Reshaping a nanobody against a bacterial DUF2889 protein

The starting design is a 124-residue nanobody whose three binding loops lie across a sheet and a neighbouring helix of a bacterial DUF2889 domain-containing protein.

Target sequence: MQPDNVFENFQRDISYRILRCEDGIALTATLKDVFHDIFIEVRVEPVSMRISSAMVNFLKHPAEHCPEIERAMAALVGTVIGKGMTRRLFELFGGSEGCGNIRTMLMGLLPLALNAKAAAGIQDRDEMLEKIRRELTGSCIGYPQAGRP

Starting nanobody: QVQLVESGGGLVQAGDSLRVSCAGSGFTFSDYALGWFRQAPGKEREFVASIFWSGRANYADSVRGRFTISRDNAESMMYLQMNSLKPEDTAVYYCAATRGVLVGVGRPEQYQYWGQGTQVTVSS

Predicted structure:
């Protein structure tokens, strides 16, 4: 049986990863579906929690990039991760419709910088989890939770 | 202060391989996205390949499958391994670096620092 339209059985996979914590926070995200293959890389200075680098690559439609996305990514650099970040992301990626997918990816990705900061210098898994739990209690940084026991 | 210096260019035959290198100094290499561009006489500078901090590489369609970009942050080096070279690959090859923002394939205007270039000539 063939679907009636291309969105029947549509699947989108979004993956987030923390690559490095000790000499700088590095975060990557991928978004893949039948129409998109997007990769984002963000670096964060761990003392200030300021974004120092923001890069995006479009594997599907790789020649397509527009000034709106470049402007939004450039304005993202220098942003401090924390209070007000959600509002900032909607300001940068919402009004001009540069790419709602990039906003979605960043909304899930950037809070992981706080997890990376909390884990810095801790190698024992149980000690790390306890520190993260205590330092992040009362904060909405637990996004995404898939794959955490 | 920031310097990028290319090396390894030369004259080769079609079908040969060549490796060009870029040495960086005066900055923290691992903080930058890096790229290779090329410029043939009478043409505009064109994108060849780029490599993000994480090691993720991007290629122009004309070189995909033949060229491989890599970086060694500890030695502050970037490389371009060029296999199955064609006369159309003849150009001056430039390395470039930028900090902060890179979107898509990386237009020349997005890169802050440039080397002086190394000539690659592929004879038929």
């Amino acid at each position: 049986m063939q679907p009636d339209n291309v969105f029947e059985n549509f699947q989108r996979d979004i993956s987030y990863r923390i690559l490095r914590c000790e000499d700088g926070i590095a975060l990557t995200a991928t978004l893949k579906d039948v129409f998109h293959d997007i990769f984002i890389e963000v670096r964060v200075e761990p003392v200030s929690m300021r974004i120092s680098s923001a890069m995006v690559n479009f594997l599907k439609h790789p020649a397509e990039h527009c000034p709106e996305i470049e402007r939004a990514m450039a304005a993202l650099v220098g942003t401090v991760i924390g209070k007000g970040m959600t509002r900032r992301l909607f300001e940068l990626f919402g009004g001009s419709e540069g790419c709602g997918n990039i906003r979605t990816m960043l909304m899930g990705l950037l809070p992981l910088a706080l997890n990376a900061k909390a884990a810095a210098g801790i190698q024992d898994r149980d000690e790390m989890l306890e520190k993260i739990r205590r330092e992040l209690t009362g904060s909405c940084i637990g996004y995404p939770q898939a794959g955490r026991p | 202060q920031v310097q990028l210096v290319e090396s390894g260019g030369g004259l080769v035959q079609a079908g040969d391989s060549l490796r060009v290198s870029c040495a960086g100094s005066g900055f923290t290499f691992s903080d930058y996205a890096l790229g290779w561009f090329r410029q043939a006489p009478g043409k505009e500078r064109e994108f060849v390949a780029s490599i993000f901090w994480s090691g993720r590489a991007n290629y122009a369609d004309s070189v995909r499958g033949r060229f491989t970009i890599s970086r060694d942050n500890a030695e502050s080096m970037m490389y371009l391994q060029m296999n199955s070279l064609k006369p159309e690959d003849t150009a001056v090859y430039y390395c470039a670096a930028t900090r902060g923002v890179l979107v898509g394939v990386g237009r020349p205007e997005q890169y802050q620092y440039w080397g002086q270039g190394t000539q690659v000539t592929v004879s038929s």

All structures and outcomes here are computed predictions, with nothing measured in a lab. Numbering runs sequentially along each chain, without an antibody scheme, and residues belong to the binder unless marked as the target's.

In CDR1, Asp31 forms a salt bridge with target Arg43. In CDR2, Phe52 and Trp53 rest on the sheet, and Ser54 hydrogen-bonds to target Glu41. In CDR3, Gly100, Leu102 and Gly104 pair with the backbone of target Ala54 and Val56, Val101 and Val103 lean on the helix, and Arg107 forms a salt bridge with target Glu70.

1. What happens to predicted affinity when G100N and V105L enter CDR3? Result: It falls sharply. Gly100 bonds to the backbone of target Ala54 and Val105 has no stable partner, but the variant cannot be placed reliably. Asparagine may crowd the backbone pairing, though the swaps are not tested separately. The start remains the working design.

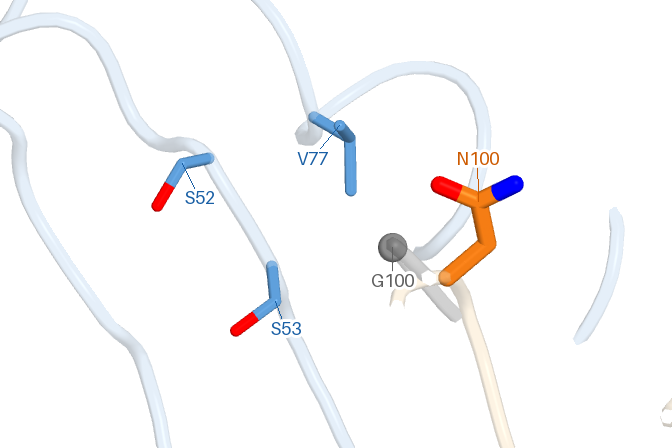
G100N near target Ser52, Ser53 and Val77, with the old side chain gray, the new one orange and target residues blue. Throughout, dashed lines are the polar contacts of just the one model drawn; the text counts only contacts that most of the models share.

2. Would the G100Y, V101L, V103F variant be expected to bind less well than the working design? Result: Yes, far less well. The original valines fit against the helix around target Met73, whereas the variant finds no dependable pose. Every swap adds bulk, plausibly more than this close-fitting stretch can take.

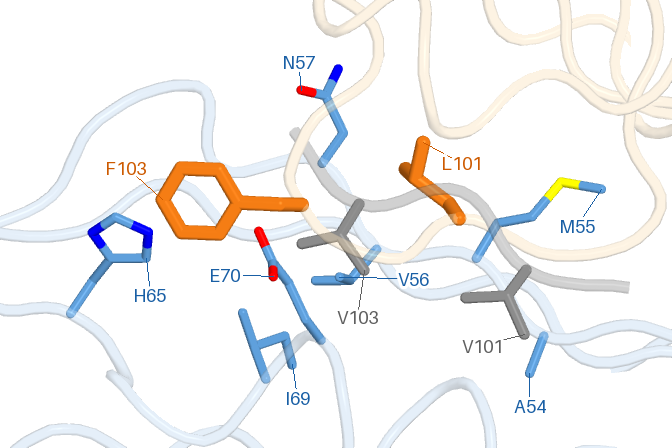
V103F and V101L with target Ala54, Met55, Val56, Asn57, His65, Ile69 and Glu70.

3. What is the modelled binding outcome of V101I? Result: Impaired binding. Isoleucine touches target Met73 and Ala74 just as valine does, so the contacts do not explain the loss. Its extra carbon may fit awkwardly against the helix.

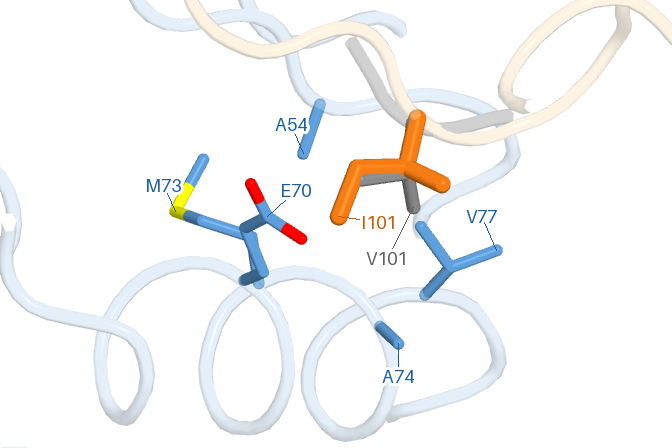
V101I with target Ala54, Glu70, Met73, Ala74 and Val77.

4. Does predicted binding drop with G104I? Result: Yes, it drops. Glycine's backbone hydrogen bond to target Val56 gives way to a glancing contact, and new packing of Val105 on target Asn57 does not compensate. A stiff, β-branched residue may suit this part of CDR3 poorly.

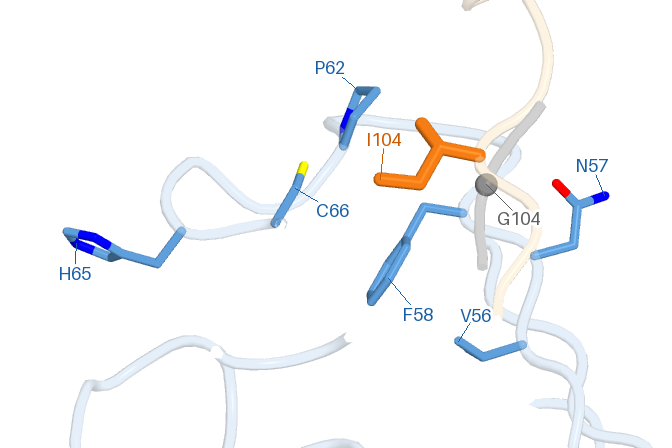
G104I with target Val56, Asn57, Phe58, Pro62, His65 and Cys66.

5. Is W53S, in CDR2, predicted to harm binding? Result: No; it is advantageous. Tryptophan covers target Ala26, Glu41 and Arg43, while serine keeps the backbone bond to that glutamate and hydrogen-bonds to the arginine. A small polar group may suit this charged patch better. The pose also shifts: Gly100 pairs with target Val56 instead of Ala54, and Val101 leaves target Met73 and Ala74. W53S joins the working design.

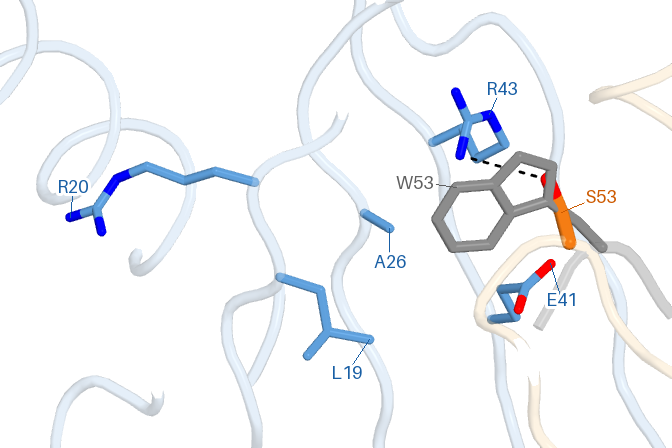
W53S with target Leu19, Arg20, Ala26, Glu41 and Arg43.

6. What happens to computed affinity with S53E? Result: It falls steeply. Ser53 bonds to target Glu41 and Arg43, but the glutamate variant has no reliable placement. Although an acid could pair with the arginine, its length and repulsion from target Glu41 probably outweigh that.

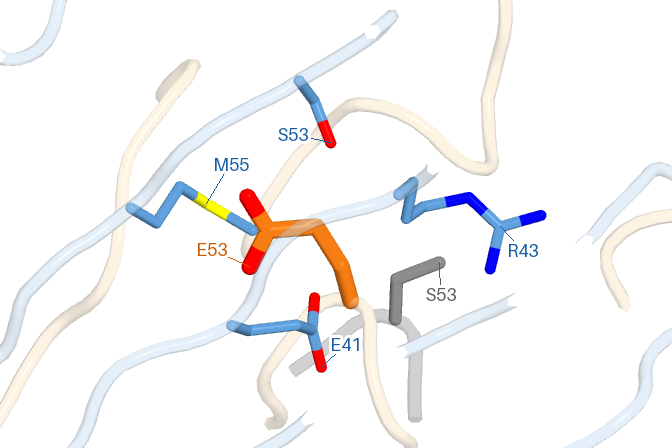
S53E laid onto the earlier pose, with target Glu41, Arg43, Ser53 and Met55.

7. Would the R56H, V101T variant be expected to bind less well? Result: No, it should bind better. His56 keeps arginine's packing on target Phe39. The pose shifts again, and where Val101 lies against target Val56, Phe58, His65 and Glu70, Thr101 meets target Met73 and Ala74. Gly100 regains target Ala54 and Leu102 settles on target Met55, while Ser53 trades its hydrogen bonds for packing on target Arg43. Reseating CDR3 may explain the gain, but neither swap can be credited alone. Both carry forward.

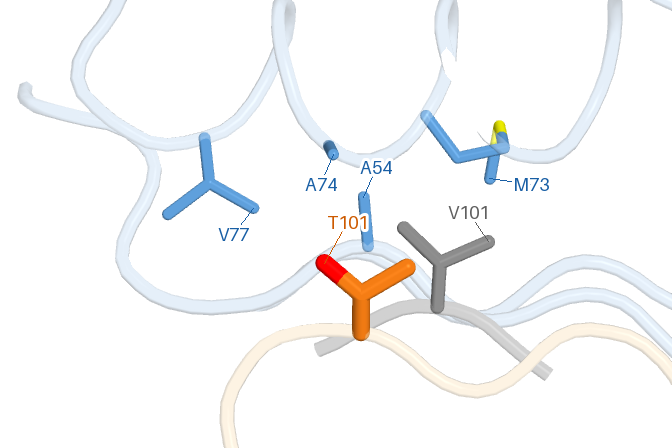
V101T, the old binder laid onto the new pose, with target Ala54, Met73, Ala74 and Val77.

8. What is the predicted binding outcome of A33V, G100D and T101F? Result: Severely impaired binding. Val33 retains alanine's contact with target Met55, but Asp100 loses the bond to target Ala54 and sits near target Glu70, a like charge. In the shifted pose, Phe101 moves to target Val56, Phe58, His65 and Ile69, and Leu102 pairs with the backbone of target Phe58. Repulsion and bulk may together push CDR3 out of register.

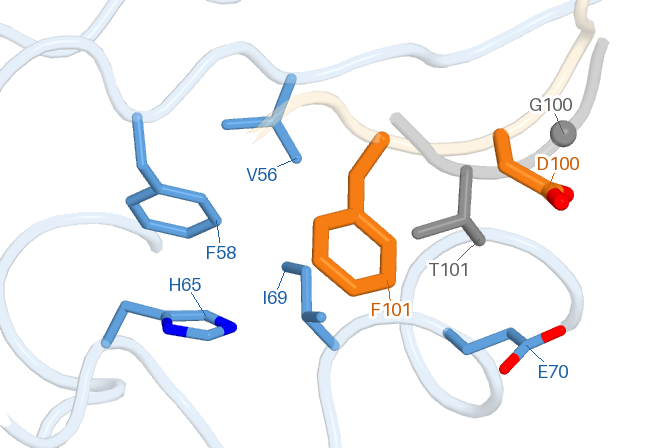
T101F and G100D, the old binder laid onto the new pose, with target Val56, Phe58, His65, Ile69 and Glu70.

9. Does modelled binding drop with G100E alone? Result: Yes, it drops heavily. Glycine pairs with target Ala54, whereas glutamate leaves no trustworthy pose. This round isolates position 100 and suggests that the pairing needs glycine's small size or backbone freedom, though charge may contribute.

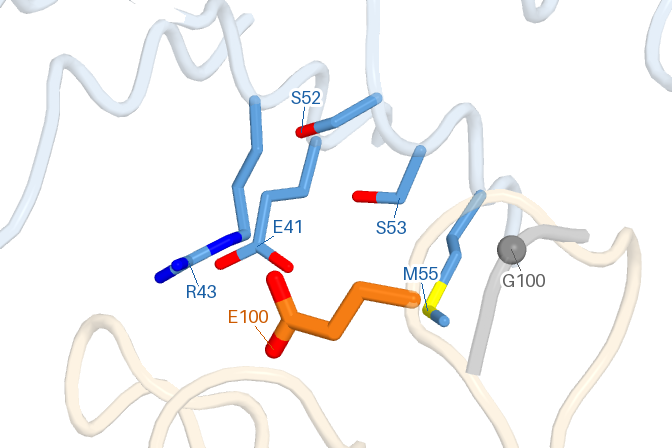
G100E laid onto the earlier pose, with target Glu41, Arg43, Ser52, Ser53 and Met55.

10. Are L102F and G104Q deleterious to predicted binding? Result: Yes, strongly. Leu102 rests on target Met55 and bonds to target Val56, but phenylalanine only grazes target Ala54 and Val56. Gln104 exchanges glycine's backbone bond for packing on target Phe58, and Arg107 loses its salt bridge. The larger pair may lift CDR3 off the strand.

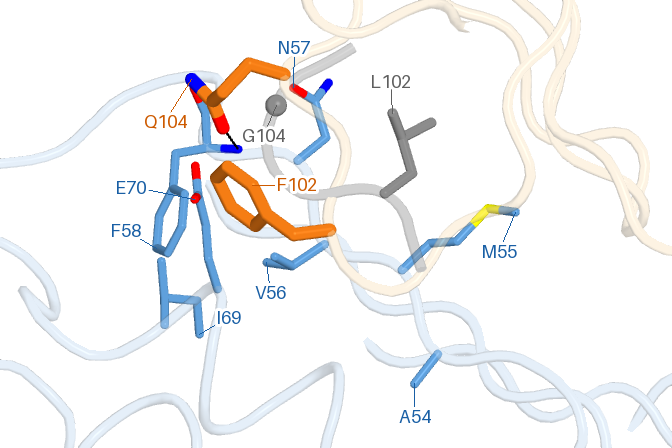
L102F and G104Q with target Ala54, Met55, Val56, Asn57, Phe58, Ile69 and Glu70.

11. What happens to predicted affinity with T28R and L102I? Result: It falls. In CDR1, Thr28 only brushes target Asp23, while Arg28 forms a salt bridge with it. Ile102 keeps leucine's contacts with target Met55 and Val56. The contacts leave the loss unexplained, and show that an added salt bridge guarantees no gain.

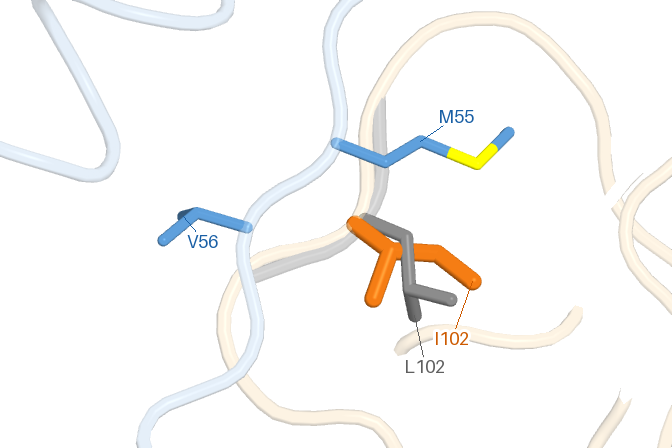
L102I with target Met55 and Val56.

12. Would the F52L, S53R variant be expected to bind less well? Result: Yes, much less well. Phe52 spans target Phe39, Glu41 and Met55, and Ser53 touches target Arg43; the variant's position is uncertain. Losing the broad ring could hurt, as could setting one arginine beside another.

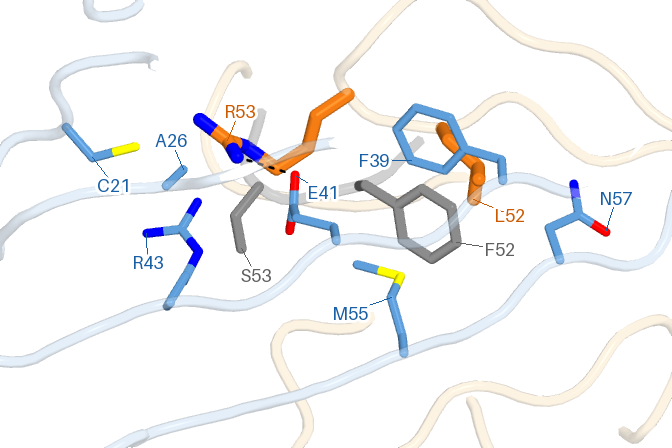
F52L and S53R with target Cys21, Ala26, Phe39, Glu41, Arg43, Met55 and Asn57.

13. What is the computed binding outcome of H56Y with L102I? Result: Impaired binding. Tyr56 stays on target Phe39 and adds a hydrogen bond to target Asn57, Ser53 gains one to target Arg43, and Ile102 keeps leucine's partners. None of this explains a loss. L102I also appears in round 11, so β-branching here is a suspect, though never isolated.

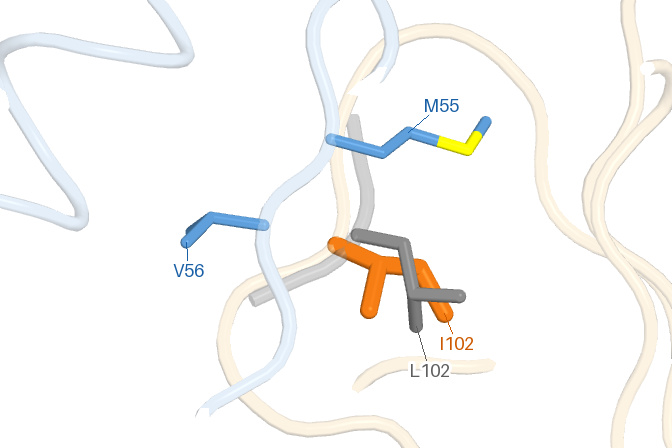
L102I beside target Met55 and Val56.

14. Does predicted binding drop with S54N? Result: Yes, it drops a long way. Ser54 holds target Glu41 through both backbone and side chain, and the asparagine variant yields no convincing complex. The longer amide probably cannot reproduce the short hydroxyl's geometry.

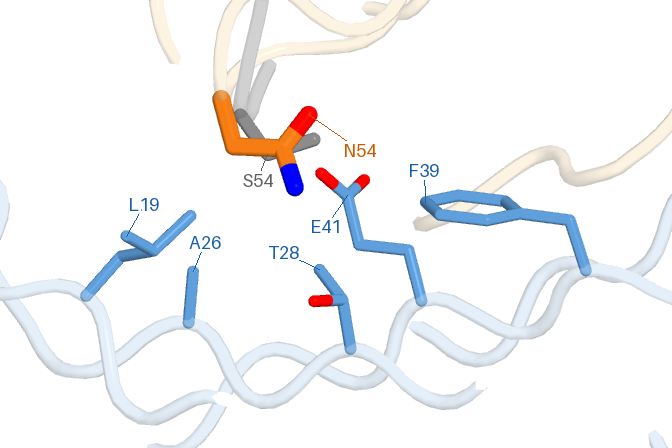
S54N laid onto the earlier pose, with target Leu19, Ala26, Thr28, Phe39 and Glu41.

15. Are F52Y, G100S and R107L deleterious to modelled binding? Result: Yes, severely. The original residues supply packing on the sheet, pairing with target Ala54 and the salt bridge to target Glu70. Leucine cannot form that bridge, but with simultaneous swaps and no settled pose, blame cannot be apportioned.

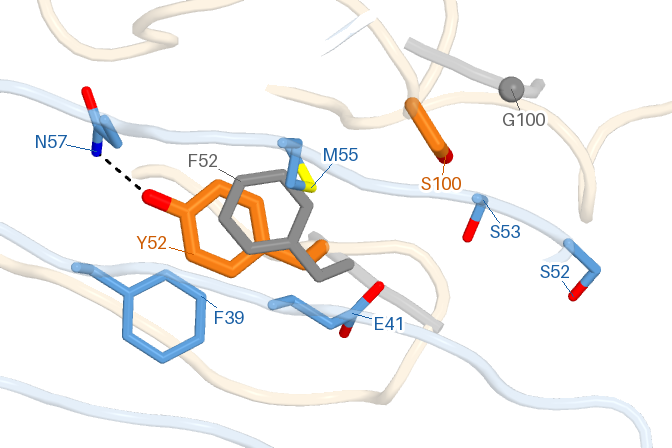
F52Y and G100S with target Phe39, Glu41, Ser52, Ser53, Met55 and Asn57.

16. What happens to computed affinity with S53K and H56M? Result: It falls sharply. Ser53 and His56 lie against target Arg43 and Phe39 respectively, while the variant cannot be positioned with confidence. Lysine may be repelled by the arginine, and methionine gives up a ring-to-ring contact.

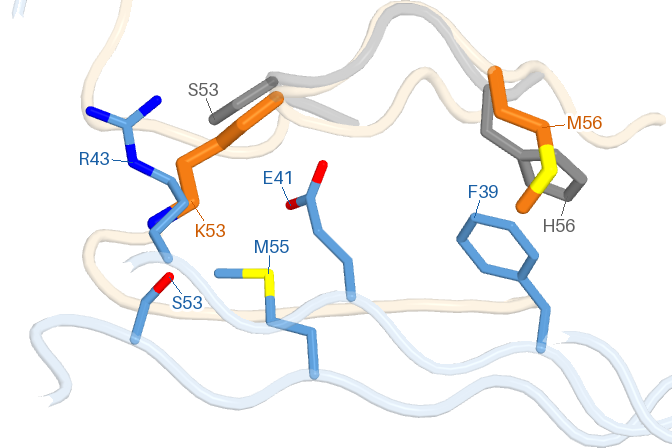
H56M and S53K laid onto the earlier pose, with target Phe39, Glu41, Arg43, Ser53 and Met55.

17. Would the S54N, G100P variant be expected to bind less well? Result: Yes, far less well. The replaced residues bond to target Glu41 and Ala54, and no reliable pose emerges without them. S54N is already damaging alone; proline, rigid and lacking a backbone NH, may add to the harm.

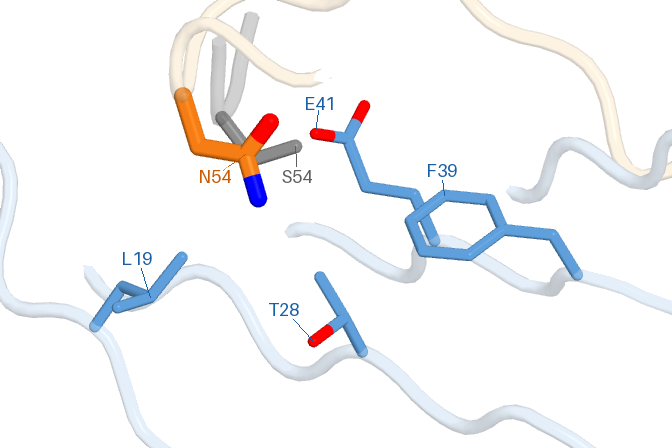
S54N laid onto the earlier pose, with target Leu19, Thr28, Phe39 and Glu41.

18. What is the predicted binding outcome of D31L, T101V and G104N? Result: Improved binding. Leu31 replaces a salt bridge to target Arg43 with packing on target Asp23 and Arg43. Val101 keeps threonine's partners, target Met73 and Ala74, and may match their nonpolar surface better. Asn104 makes no lasting contact, so glycine's bond to target Val56 is dispensable in this setting. Elsewhere, Phe52 reaches target Val56 and Ser53 recovers hydrogen bonds to target Glu41 and Arg43. The gain belongs to the swaps as a set, and all are kept.

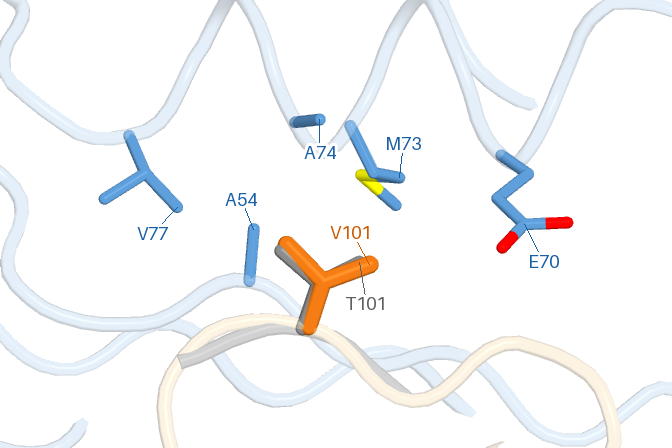
T101V with target Ala54, Glu70, Met73, Ala74 and Val77.

The round 18 design is the best overall and is predicted to bind far better than the start. It carries D31L, W53S, R56H and G104N, with position 101 back at valine.

Final nanobody: QVQLVESGGGLVQAGDSLRVSCAGSGFTFSLYALGWFRQAPGKEREFVASIFSSGHANYADSVRGRFTISRDNAESMMYLQMNSLKPEDTAVYYCAATRGVLVNVGRPEQYQYWGQGTQVTVSS

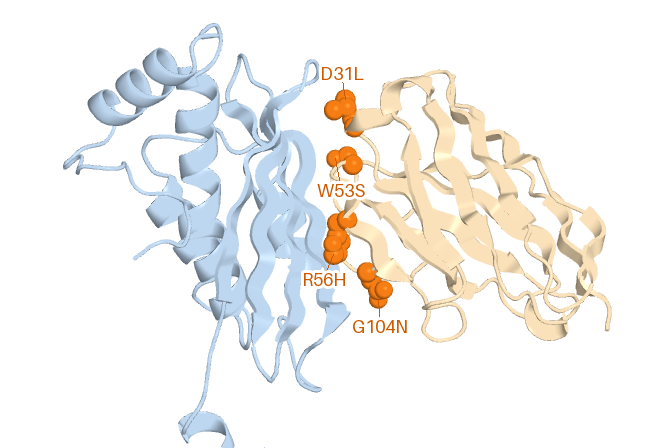
The whole final complex, with the target pale blue, the binder pale orange and side chains that differ from the start as orange spheres.

On this target's sheet, the predictions favor an aromatic Phe52, small hydroxyl side chains at 53 and 54 for the patch around target Glu41 and Arg43, and histidine at 56 against target Phe39. In CDR3, they favor Gly100 and Leu102 for backbone pairing with target Ala54 and Val56, valine-sized residues at 101 and 103 against the helix, and Arg107 opposite target Glu70. Leu31 and Asn104 suit the best design, though they, like the preferences at 52, 56, 102, 103 and 107, are tested only in combination.

The predictions argue against replacing Gly100, lengthening Ser54, putting a large or charged residue at 53, enlarging 101 to 103, or placing isoleucine at 104 and probably 102. Overall, they favor a close fit along the target's strand over extra contacts gained through bulk.